Target, a VapC family toxin from a type II toxin-antitoxin system of the DPANN group (possibly a single domain of it): MPILLDASFILAVDNERDIHHNKTPNAWIKIANGEYGQYFISDYIFDEISGVSLRKIGKEKTLNLCQRIIHDVPIINIDQHMFDEAWKIFTKTKLNLSFTDCTNIVLLKLINSKNIATFDKAFKEIKEINVIC

Starting design, an 83-residue minibinder: EITLEEVEAVAREQFEKILPYLDELKAKGESARLDLNLKVEIGGKEYDVEMTFRFNAGKNFNAAFFEFLFELLKGVIRAKAAQ

The two are predicted to dock like this:
């Protein structure tokens, strides 16, 4: 089953000063070796990565990170149907999920996968999701 | 009405039709973009199925990627038929 990489995970892998950086080597080695098949992101995740990175480490390092992501990682566009499904989840859930988190849930259902690499604790409360961190 | 078996059969048929197109995308290498617009018939009804994403054909063009692409195509077809 493929694996979705959340912004928190990619940012932690990339930045030695990230609070989660030291937790990532084992998980990333498994993902990079294909233990979960294809890893991928959405354009919403890319937007979050670029925005957070720009604020934390500046433009030059952010361009380097984003270019490596574009080079290595398939990027799915969130279309109107995915947006509408994510909105339904966002309005109904009691969990502290962002709208981007809701799009992640929609994507996982769409590709019939449970695997997400994230440090967002809210995903651990979702029974049918397998959190890799 | 529409079964998972019907969706999978249609998805497999469509996946086989797009294989030559994927070979053409290989030449684009690092900036490959899959833009599909398919007309799919399930249970006597026709659906317009669209699938767009970007990838690196030189990096992502392997068995794991084709499995991911098939699962994605199947998921998009199922979602469209459920609308």
């Amino acid at each position: 089953m493929p694996i979705l990489l959340d912004a928190s995970f990619i940012l932690a892998v990339d930045n030695e000063r990230d609070i989660h950086h030291n937790k990532t080597p084992n998980a990333w080695i498994k993902i990079a070796n294909g233990e979960y098949g294809q890893y991928f992101i959405s354009d919403y995740i890319f937007d979050e990565i670029s925005g957070v990175s720009l604020r934390k480490i500046g433009k030059e390092k952010t361009l380097n990170l984003c270019q490596r992501i574009i080079h290595d990682v398939p990027i799915i566009n969130i279309d109107q149907h995915m947006f509408d499904e994510a909105w339904k989840i966002f309005t109904k859930t009691k969990l502290n999920l962002s709208f981007t988190d809701c799009t992640n849930i929609v994507l996982l259902k769409l590709i019939n996968s449970k695997n997400i690499a994230t440090f967002d604790k809210a995903f651990k409360e979702i029974k049918e999701i397998n959190v890799i961190c | 009405e529409i079964t998972l078996e019907e969706v999978e059969a249609v998805a497999r048929e469509q996946f086989e039709k797009i294989l030559p197109y994927l070979d053409e995308l290989k030449a684009k290498g690092e900036s490959a973009r899959l833009d599909l617009n398919l007309k799919v018939e399930i249970g006597g009804k026709e659906y317009d199925v669209e699938m767009t994403f970007r990838f690196n054909a030189g990096k992502n063009f392997n068995a794991a990627f084709f499995e991911f692409l098939f699962e994605l195509l199947k998921g998009v077809i199922r979602a469209k038929a459920a609308q």

The site centred on a target loop running from Val73 to Asn77, with helical Ile70, His71 and Asp72 just before it and His81 just after. Pro2, Gly37, Gln38, Phe40, Leu110 and Ile111 extended the surface. The binder's second strand lay along the loop, with its Arg54 making a backbone hydrogen bond to target Ile75. The following binder loop reached target His71 and Asp72, and the second helix covered the neighbouring, largely nonpolar surface.

All structures and effects described here came from computation, and none was measured in an experiment. Each design was made from, and compared with, the parent sequence, meaning the best one up to that point. Mutations were always in the binder.

## Design 1: positions 64 and 83

The mutations were alanine 64 to histidine and glutamine 83 to serine. Ala64, in the second helix, rested on target Gly37 and Gln38, while the C-terminal Gln83 hydrogen bonded to target His81. Predicted affinity was essentially unchanged, and the parent sequence stayed. His64 kept the same partners, and Ser83 made no lasting contact. This suggested that position 64 had spare room and that the terminal hydrogen bond was worth little.

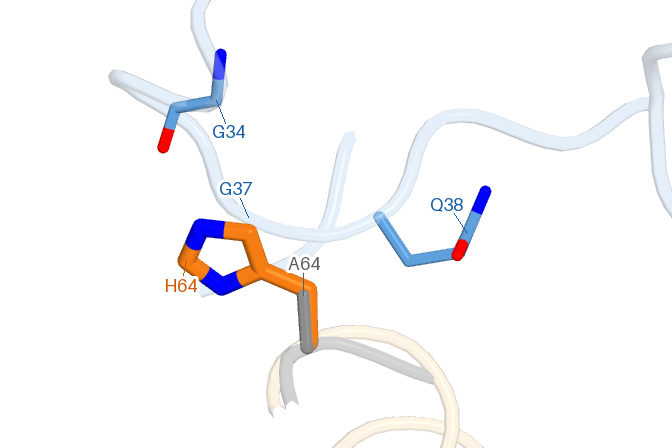
Alanine 64 to histidine beside target Gly34, Gly37 and Gln38, with the old side chain gray, the new one orange and the target's residues blue. In every panel, a dashed line is a polar contact in that particular model; the description keeps to bonds found in a majority of the models.

## Design 2: positions 33 and 83

Arginine 33 to alanine was paired with glutamine 83 to asparagine. Arg33, on the first strand, only grazed target Asn77, and Gln83 had its bond to target His81. The modelled interface held about level, so neither mutation was kept. Ala33 lost touch with the target and the shorter Asn83 only brushed His81. Both original contacts seemed dispensable, as exposed polar contacts often are when water can replace them.

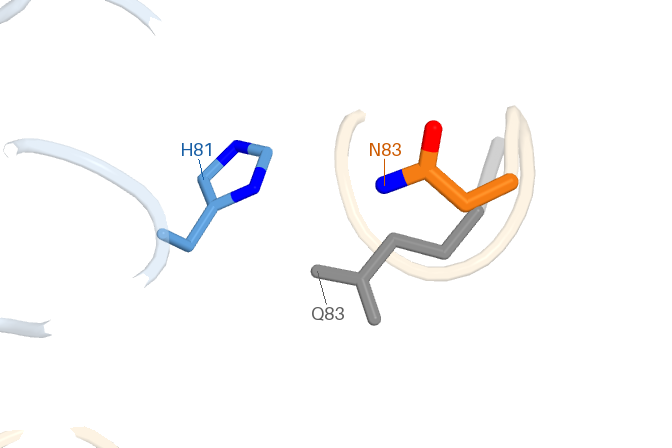
Glutamine 83 to asparagine, shown with target His81.

## Design 3: positions 33 and 72

This design combined arginine 33 to glutamate with leucine 72 to isoleucine. Arg33 had its marginal contact with target Asn77, and Leu72, in the second helix, packed against target Ile76, Leu110 and Ile111. Predicted affinity was lower, and the pair was dropped. Glu33 still grazed Asn77, while Ile72 retained only Ile76. Either the charge reversal or the altered packing could have been responsible, and the design did not separate them.

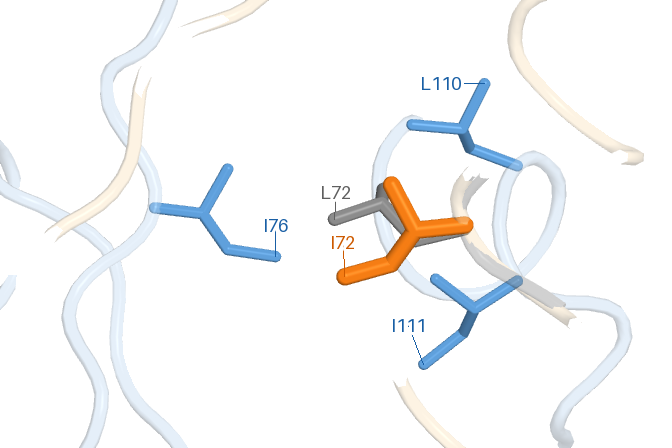
Leucine 72 to isoleucine, with target Ile76, Leu110 and Ile111.

## Design 4: positions 64 and 71

Next came alanine 64 to serine and glutamate 71 to tyrosine. Ala64 sat on target Gly37 and Gln38, and helical Glu71 skimmed target Leu110, Ile111 and Asn112. The modelled interface was about as good as before, leaving the parent sequence in place. Ser64 kept alanine's contacts and Tyr71 packed on target Pro2, but binder Leu72 came off target Leu110. The gain and loss may have cancelled, or both may have been minor.

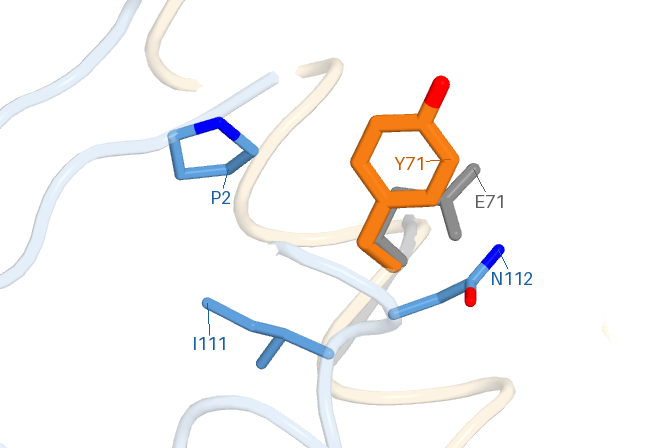
Glutamate 71 to tyrosine near target Pro2, Ile111 and Asn112.

## Design 5: position 72

Leucine 72 to valine shortened the side chain that met target Ile76, Leu110 and Ile111. Predicted affinity hardly moved, and leucine was retained. Val72 touched only Ile111, while binder Arg78 gained a hydrogen bond to the backbone of target Leu110. Since this much packing could go without penalty, lost contacts alone were a doubtful explanation for design 3.

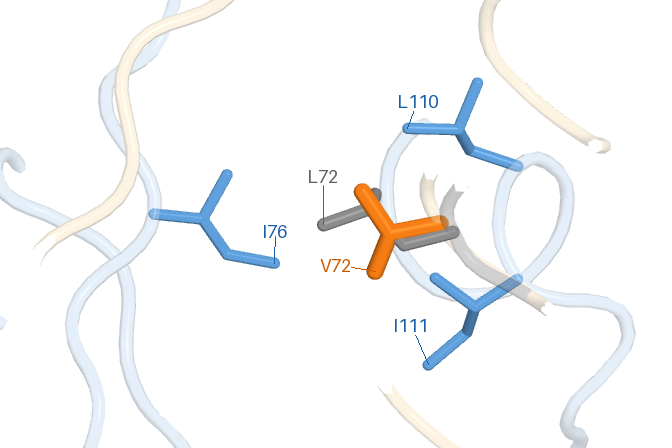
Leucine 72 to valine, with target Ile76, Leu110 and Ile111.

## Design 6: position 72

Leucine 72 to phenylalanine put an aromatic ring at the same cluster of target Ile76, Leu110 and Ile111. The modelled interface again came out about even, and the parent sequence stood. Phe72 kept Ile76 and Ile111 and exchanged Leu110 for target Met82. The patch appeared to accept nonpolar side chains of quite different sizes without rewarding extra bulk.

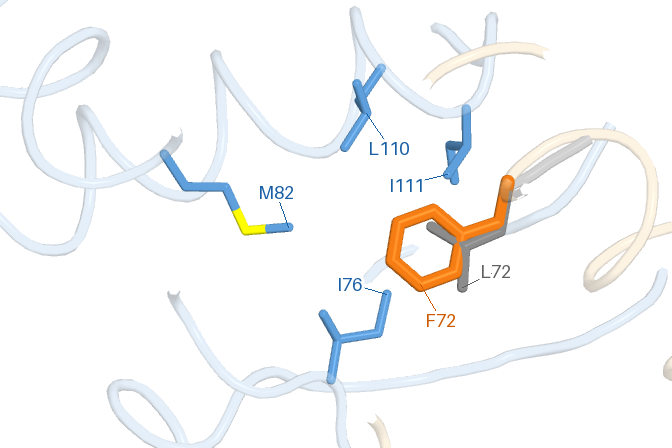
Leucine 72 to phenylalanine among target Ile76, Met82, Leu110 and Ile111.

## Design 7: position 65

The mutation was phenylalanine 65 to valine, at a helix position that packed on target Gln38 and Pro74. The modelled interface deteriorated, so phenylalanine stayed. Val65 reached only Gln38. Binder Phe53 picked up Pro74, but binder Asn60 lost it and Ala64 lost target Gly37. The large ring probably both covered the proline and supported the surrounding binder residues.

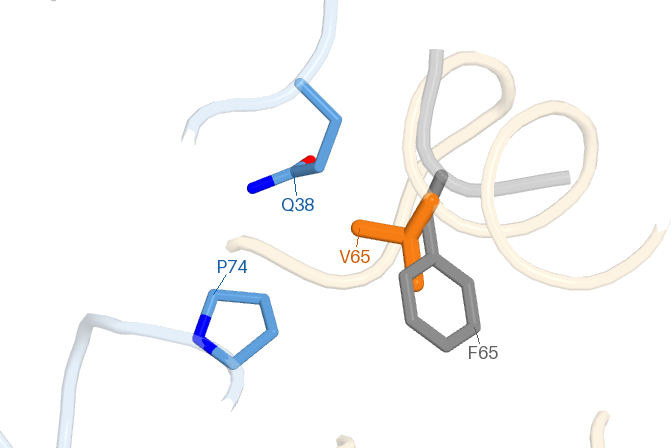
Phenylalanine 65 to valine beside target Gln38 and Pro74.

## Design 8: position 78

Arginine 78 to tyrosine replaced a helix residue that made only glancing contact with target Lys109 and Leu110. Predicted affinity was much the same, and the mutation was not kept. Tyr78 found no steady partner, so this position probably lay too far out on the rim to matter much.

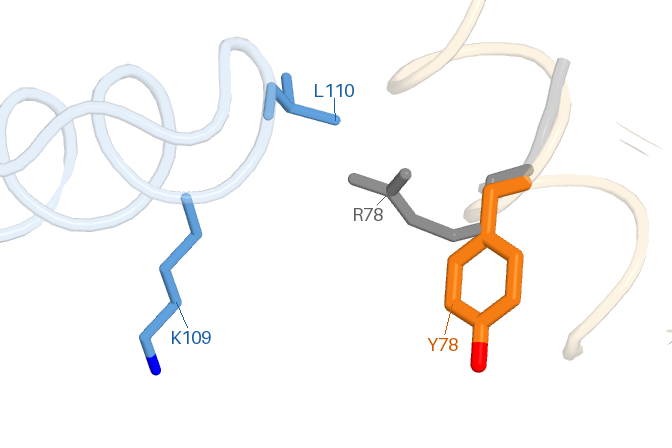
Arginine 78 to tyrosine near target Lys109 and Leu110.

## Design 9: position 68

Phenylalanine 68 to isoleucine altered the middle of the helix face, where the ring packed on target Pro2, Gln38, Phe40 and Ile76. The result was lower predicted affinity, and the parent sequence was retained. Ile68 kept the other partners but lost Ile76, and new packing of binder Glu71 on target Ile111 did not compensate. A broad ring apparently spanned this hydrophobic patch better than a shorter, branched side chain.

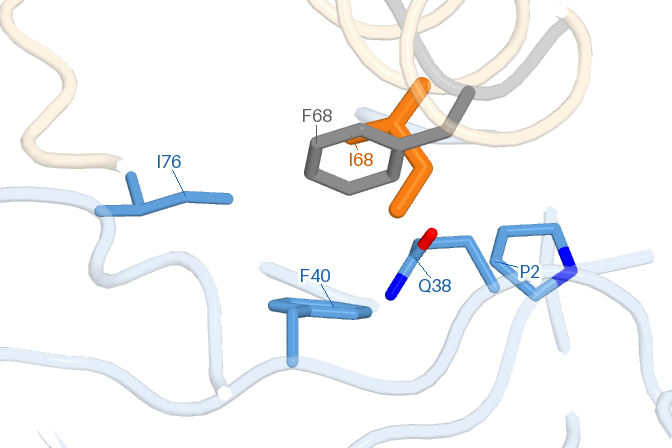
Phenylalanine 68 to isoleucine, with target Pro2, Gln38, Phe40 and Ile76.

## Design 10: position 50

Glutamate 50 to serine changed a residue on the second strand with no steady target contact. Predicted affinity was higher, and this became the parent sequence. Ser50 did not touch the target either. Binder Phe68 gained target Ile111, while binder Leu72 lost Leu110 and Ile111. These shifts did not clearly explain the gain, though removing a negative charge may have helped indirectly.

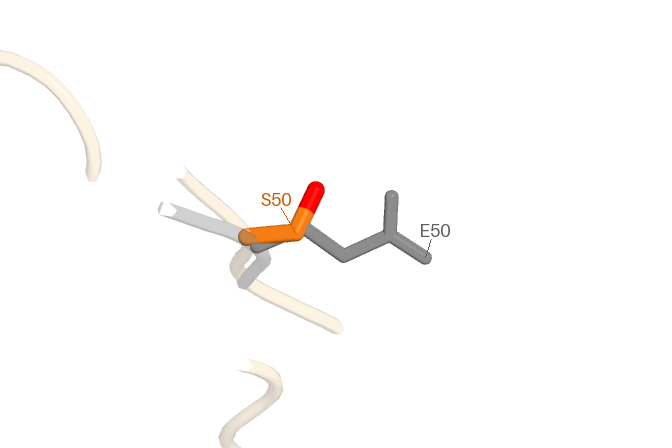
Glutamate 50 to serine, with no target residue close enough to be drawn.

## Design 11: positions 53 and 71

Phenylalanine 53 to arginine was made together with glutamate 71 to glycine. Phe53, on the second strand, packed on target Ile76, and Glu71 by now rested on target Ile111. The modelled interface deteriorated sharply, and both were discarded. The binder could not be placed reliably, so no new contacts could be assigned. A charge in a hydrophobic spot and a helix-weakening glycine were both plausible causes.

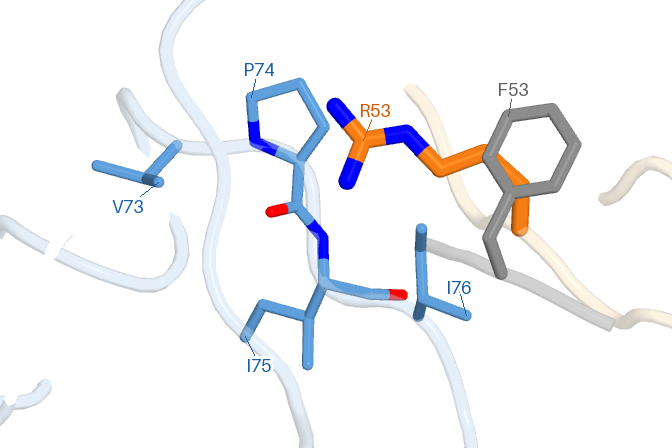
Phenylalanine 53 to arginine, superimposed on the parent's pose, with target Val73, Pro74, Ile75 and Ile76.

## Design 12: positions 52 and 53

Here the mutations were threonine 52 to serine and phenylalanine 53 to asparagine. Thr52 packed on target Asn77 and shared a backbone hydrogen bond with it, while Phe53 covered target Ile76. Predicted affinity was far lower, so the parent sequence stayed. In the new pose Ser52 merely grazed target Ile75, and Asn53 had no stable contact. The strand seemed to have slipped, perhaps for lack of its nonpolar anchor, though this design alone could not assign the cause.

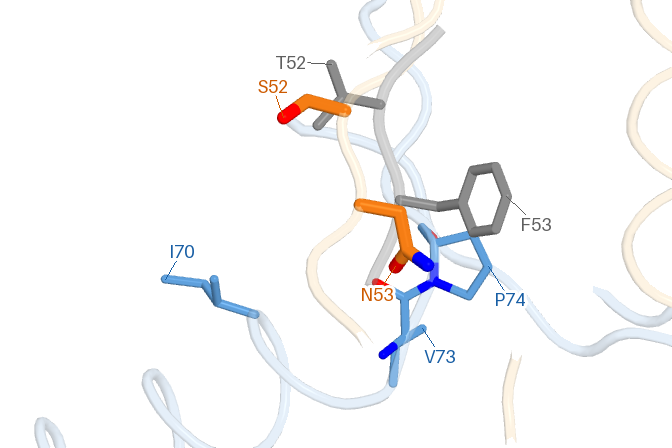
Threonine 52 to serine and phenylalanine 53 to asparagine, with the parent overlaid on the new pose near target Ile70, Val73 and Pro74.

## Design 13: position 55

Phenylalanine 55 to arginine replaced the strand residue lying on target Pro74. The modelled interface deteriorated severely, and the mutation was dropped. Arg55 only brushed target His71. Although binder Leu72 regained target Ile111, the backbone bonds from binder Thr52 to target Asn77 and binder Arg54 to target Ile75 vanished, as did Asn56's bond to the target His71 backbone. The ring's packing therefore seemed to hold the whole strand in register.

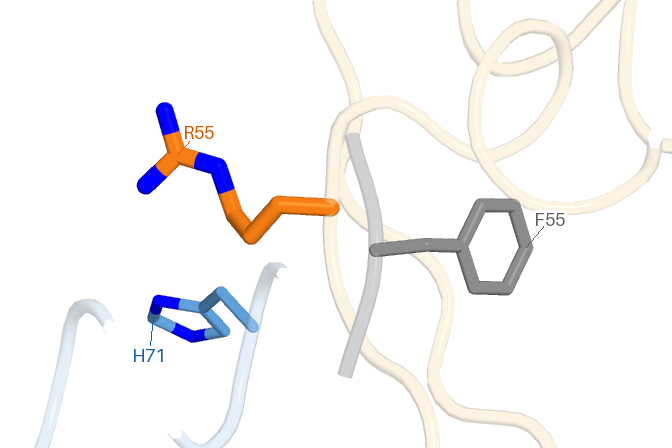
Phenylalanine 55 to arginine, with the parent overlaid on the new pose beside target His71.

## Design 14: positions 65 and 83

Phenylalanine 65 to asparagine came with glutamine 83 to methionine. Phe65 packed on target Pro74, and Gln83 hydrogen bonded to target His81. Predicted affinity ended up much lower, and neither was carried forward. Asn65 hydrogen bonded to target Gln38, Met83 packed on His81, and binder Phe53 again picked up Pro74. Given the earlier tolerance at 83 and sensitivity at 65, losing the ring was the likelier cause.

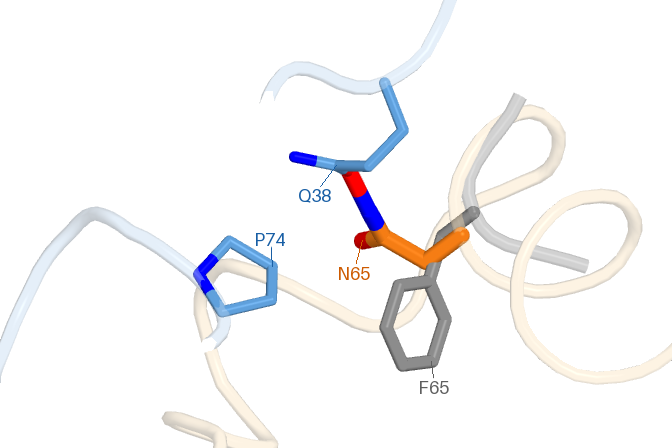
Phenylalanine 65 to asparagine beside target Gln38 and Pro74.

## Design 15: position 60

Asparagine 60 to histidine changed a loop residue that, in this parent, lightly touched target Gln38, Asp72 and Pro74. The modelled interface deteriorated, and asparagine remained. His60 hydrogen bonded to the backbone of target Asp72 and packed on target Val73 and Pro74, and binder Leu72 regained target Ile111. However, binder Phe55 lost Pro74 and Phe68 lost Ile111. The bulkier residue may have made its contacts at the expense of more valuable ones.

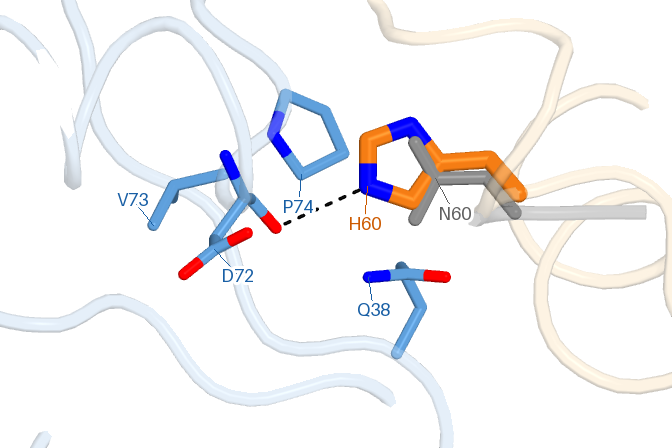
Asparagine 60 to histidine, with target Gln38, Asp72, Val73 and Pro74.

## Design 16: positions 48 and 80

This design carried aspartate 48 to serine, on the second strand, and lysine 80 to arginine, near the end of the second helix. Neither original residue had a steady target contact. The modelled interface improved, giving a new parent sequence. Ser48 stayed clear of the target. Arg80 formed a salt bridge with target Asp79 and both hydrogen bonded to and packed on target His81, which binder Ala79 no longer touched. Arginine's flat, charged head suited those partners, but removing the acid at 48 may also have contributed.

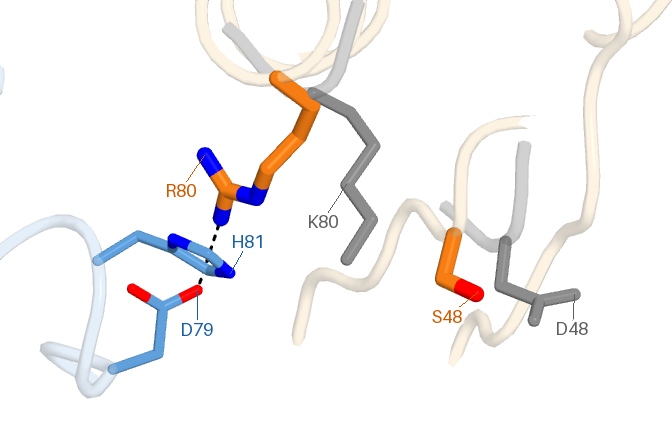
Lysine 80 to arginine and aspartate 48 to serine, shown with target Asp79 and His81.

## Design 17: positions 53 and 64

The mutations were phenylalanine 53 to tyrosine and alanine 64 to threonine. Phe53 packed on target Ile76, and Ala64 on target Gly37 and Gln38. Predicted affinity was far lower, and the parent sequence stood. Tyr53 only skimmed target Ile75 and Ile76, Thr64 kept alanine's partners, and binder Glu71 lost target Ile111. Position 64 had accepted histidine and serine, so suspicion fell on burying tyrosine's hydroxyl, although threonine's poorer fit to a helix could not be excluded.

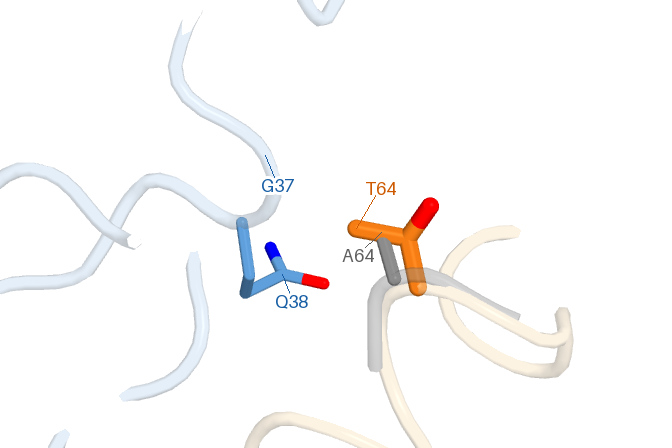
Alanine 64 to threonine beside target Gly37 and Gln38.

## Design 18: positions 52 and 60

Threonine 52 to serine was combined with asparagine 60 to proline. Thr52 had its packing and backbone bond with target Asn77. In this parent, Asn60 bonded to the backbone of target Asp72 and packed on target Pro74. Predicted affinity was higher, and both mutations were kept.

Ser52 preserved threonine's contacts and added another hydrogen bond to Asn77, while Pro60 made no steady contact. Binder Arg33 also bonded to target Asn77, Phe68 reached target Pro74, and binder Val76 met target Leu110. Packing was lost between binder Asn56 and target His71, binder Lys59 and target Asp72, and binder Phe65 and target Pro74. The added bonds or a stiffer loop could explain the gain. Serine's acceptability here also pointed to Asn53 as the trouble in design 12.

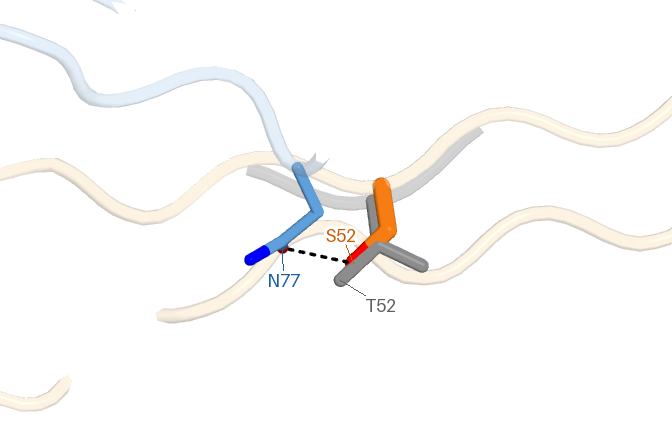
Threonine 52 to serine beside target Asn77.

## What the predictions favored

Design 18 was the best overall, with a confidently modelled interface and much higher predicted affinity than the start. It carried Ser48, Ser50, Ser52, Pro60 and Arg80.

Final sequence: EITLEEVEAVAREQFEKILPYLDELKAKGESARLDLNLKVEIGGKEYSVSMSFRFNAGKPFNAAFFEFLFELLKGVIRARAAQ

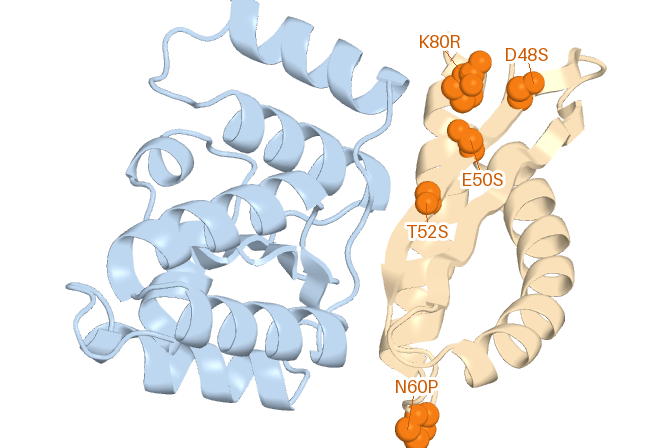
The whole final complex, with the target pale blue, the binder pale orange and the side chains that differ from the start as orange spheres.

The predictions favored a binder strand paired through the backbones of positions 52 and 54 with target Asn77 and Ile75. Phenylalanines surrounded that pairing: Phe53 on target Ile76, Phe55 on target Pro74, and Phe68 across target Pro2, Gln38, Phe40, Pro74 and Ile76. Phe65 also seemed worth keeping, perhaps as structural support, since it had no steady target contact in the final model.

Polar residues suited the edges. Binder Glu30, Asn56 and Lys59 hydrogen bonded to target His71, Lys59 formed a salt bridge with target Asp72, and binder Arg33 and Ser52 bonded to target Asn77. Proline at 60, arginine at 80 and serines in place of the acids at 48 and 50 accompanied gains, but only Ser50 was tested alone, and Arg80's contacts did not persist in the final model. Binder positions 64, 72, 78 and 83 each tolerated some change.

The predictions argued chiefly against smaller, polar or charged replacements for the four phenylalanines, and against added bulk, such as histidine at 60, that gained contacts while displacing those rings from the target.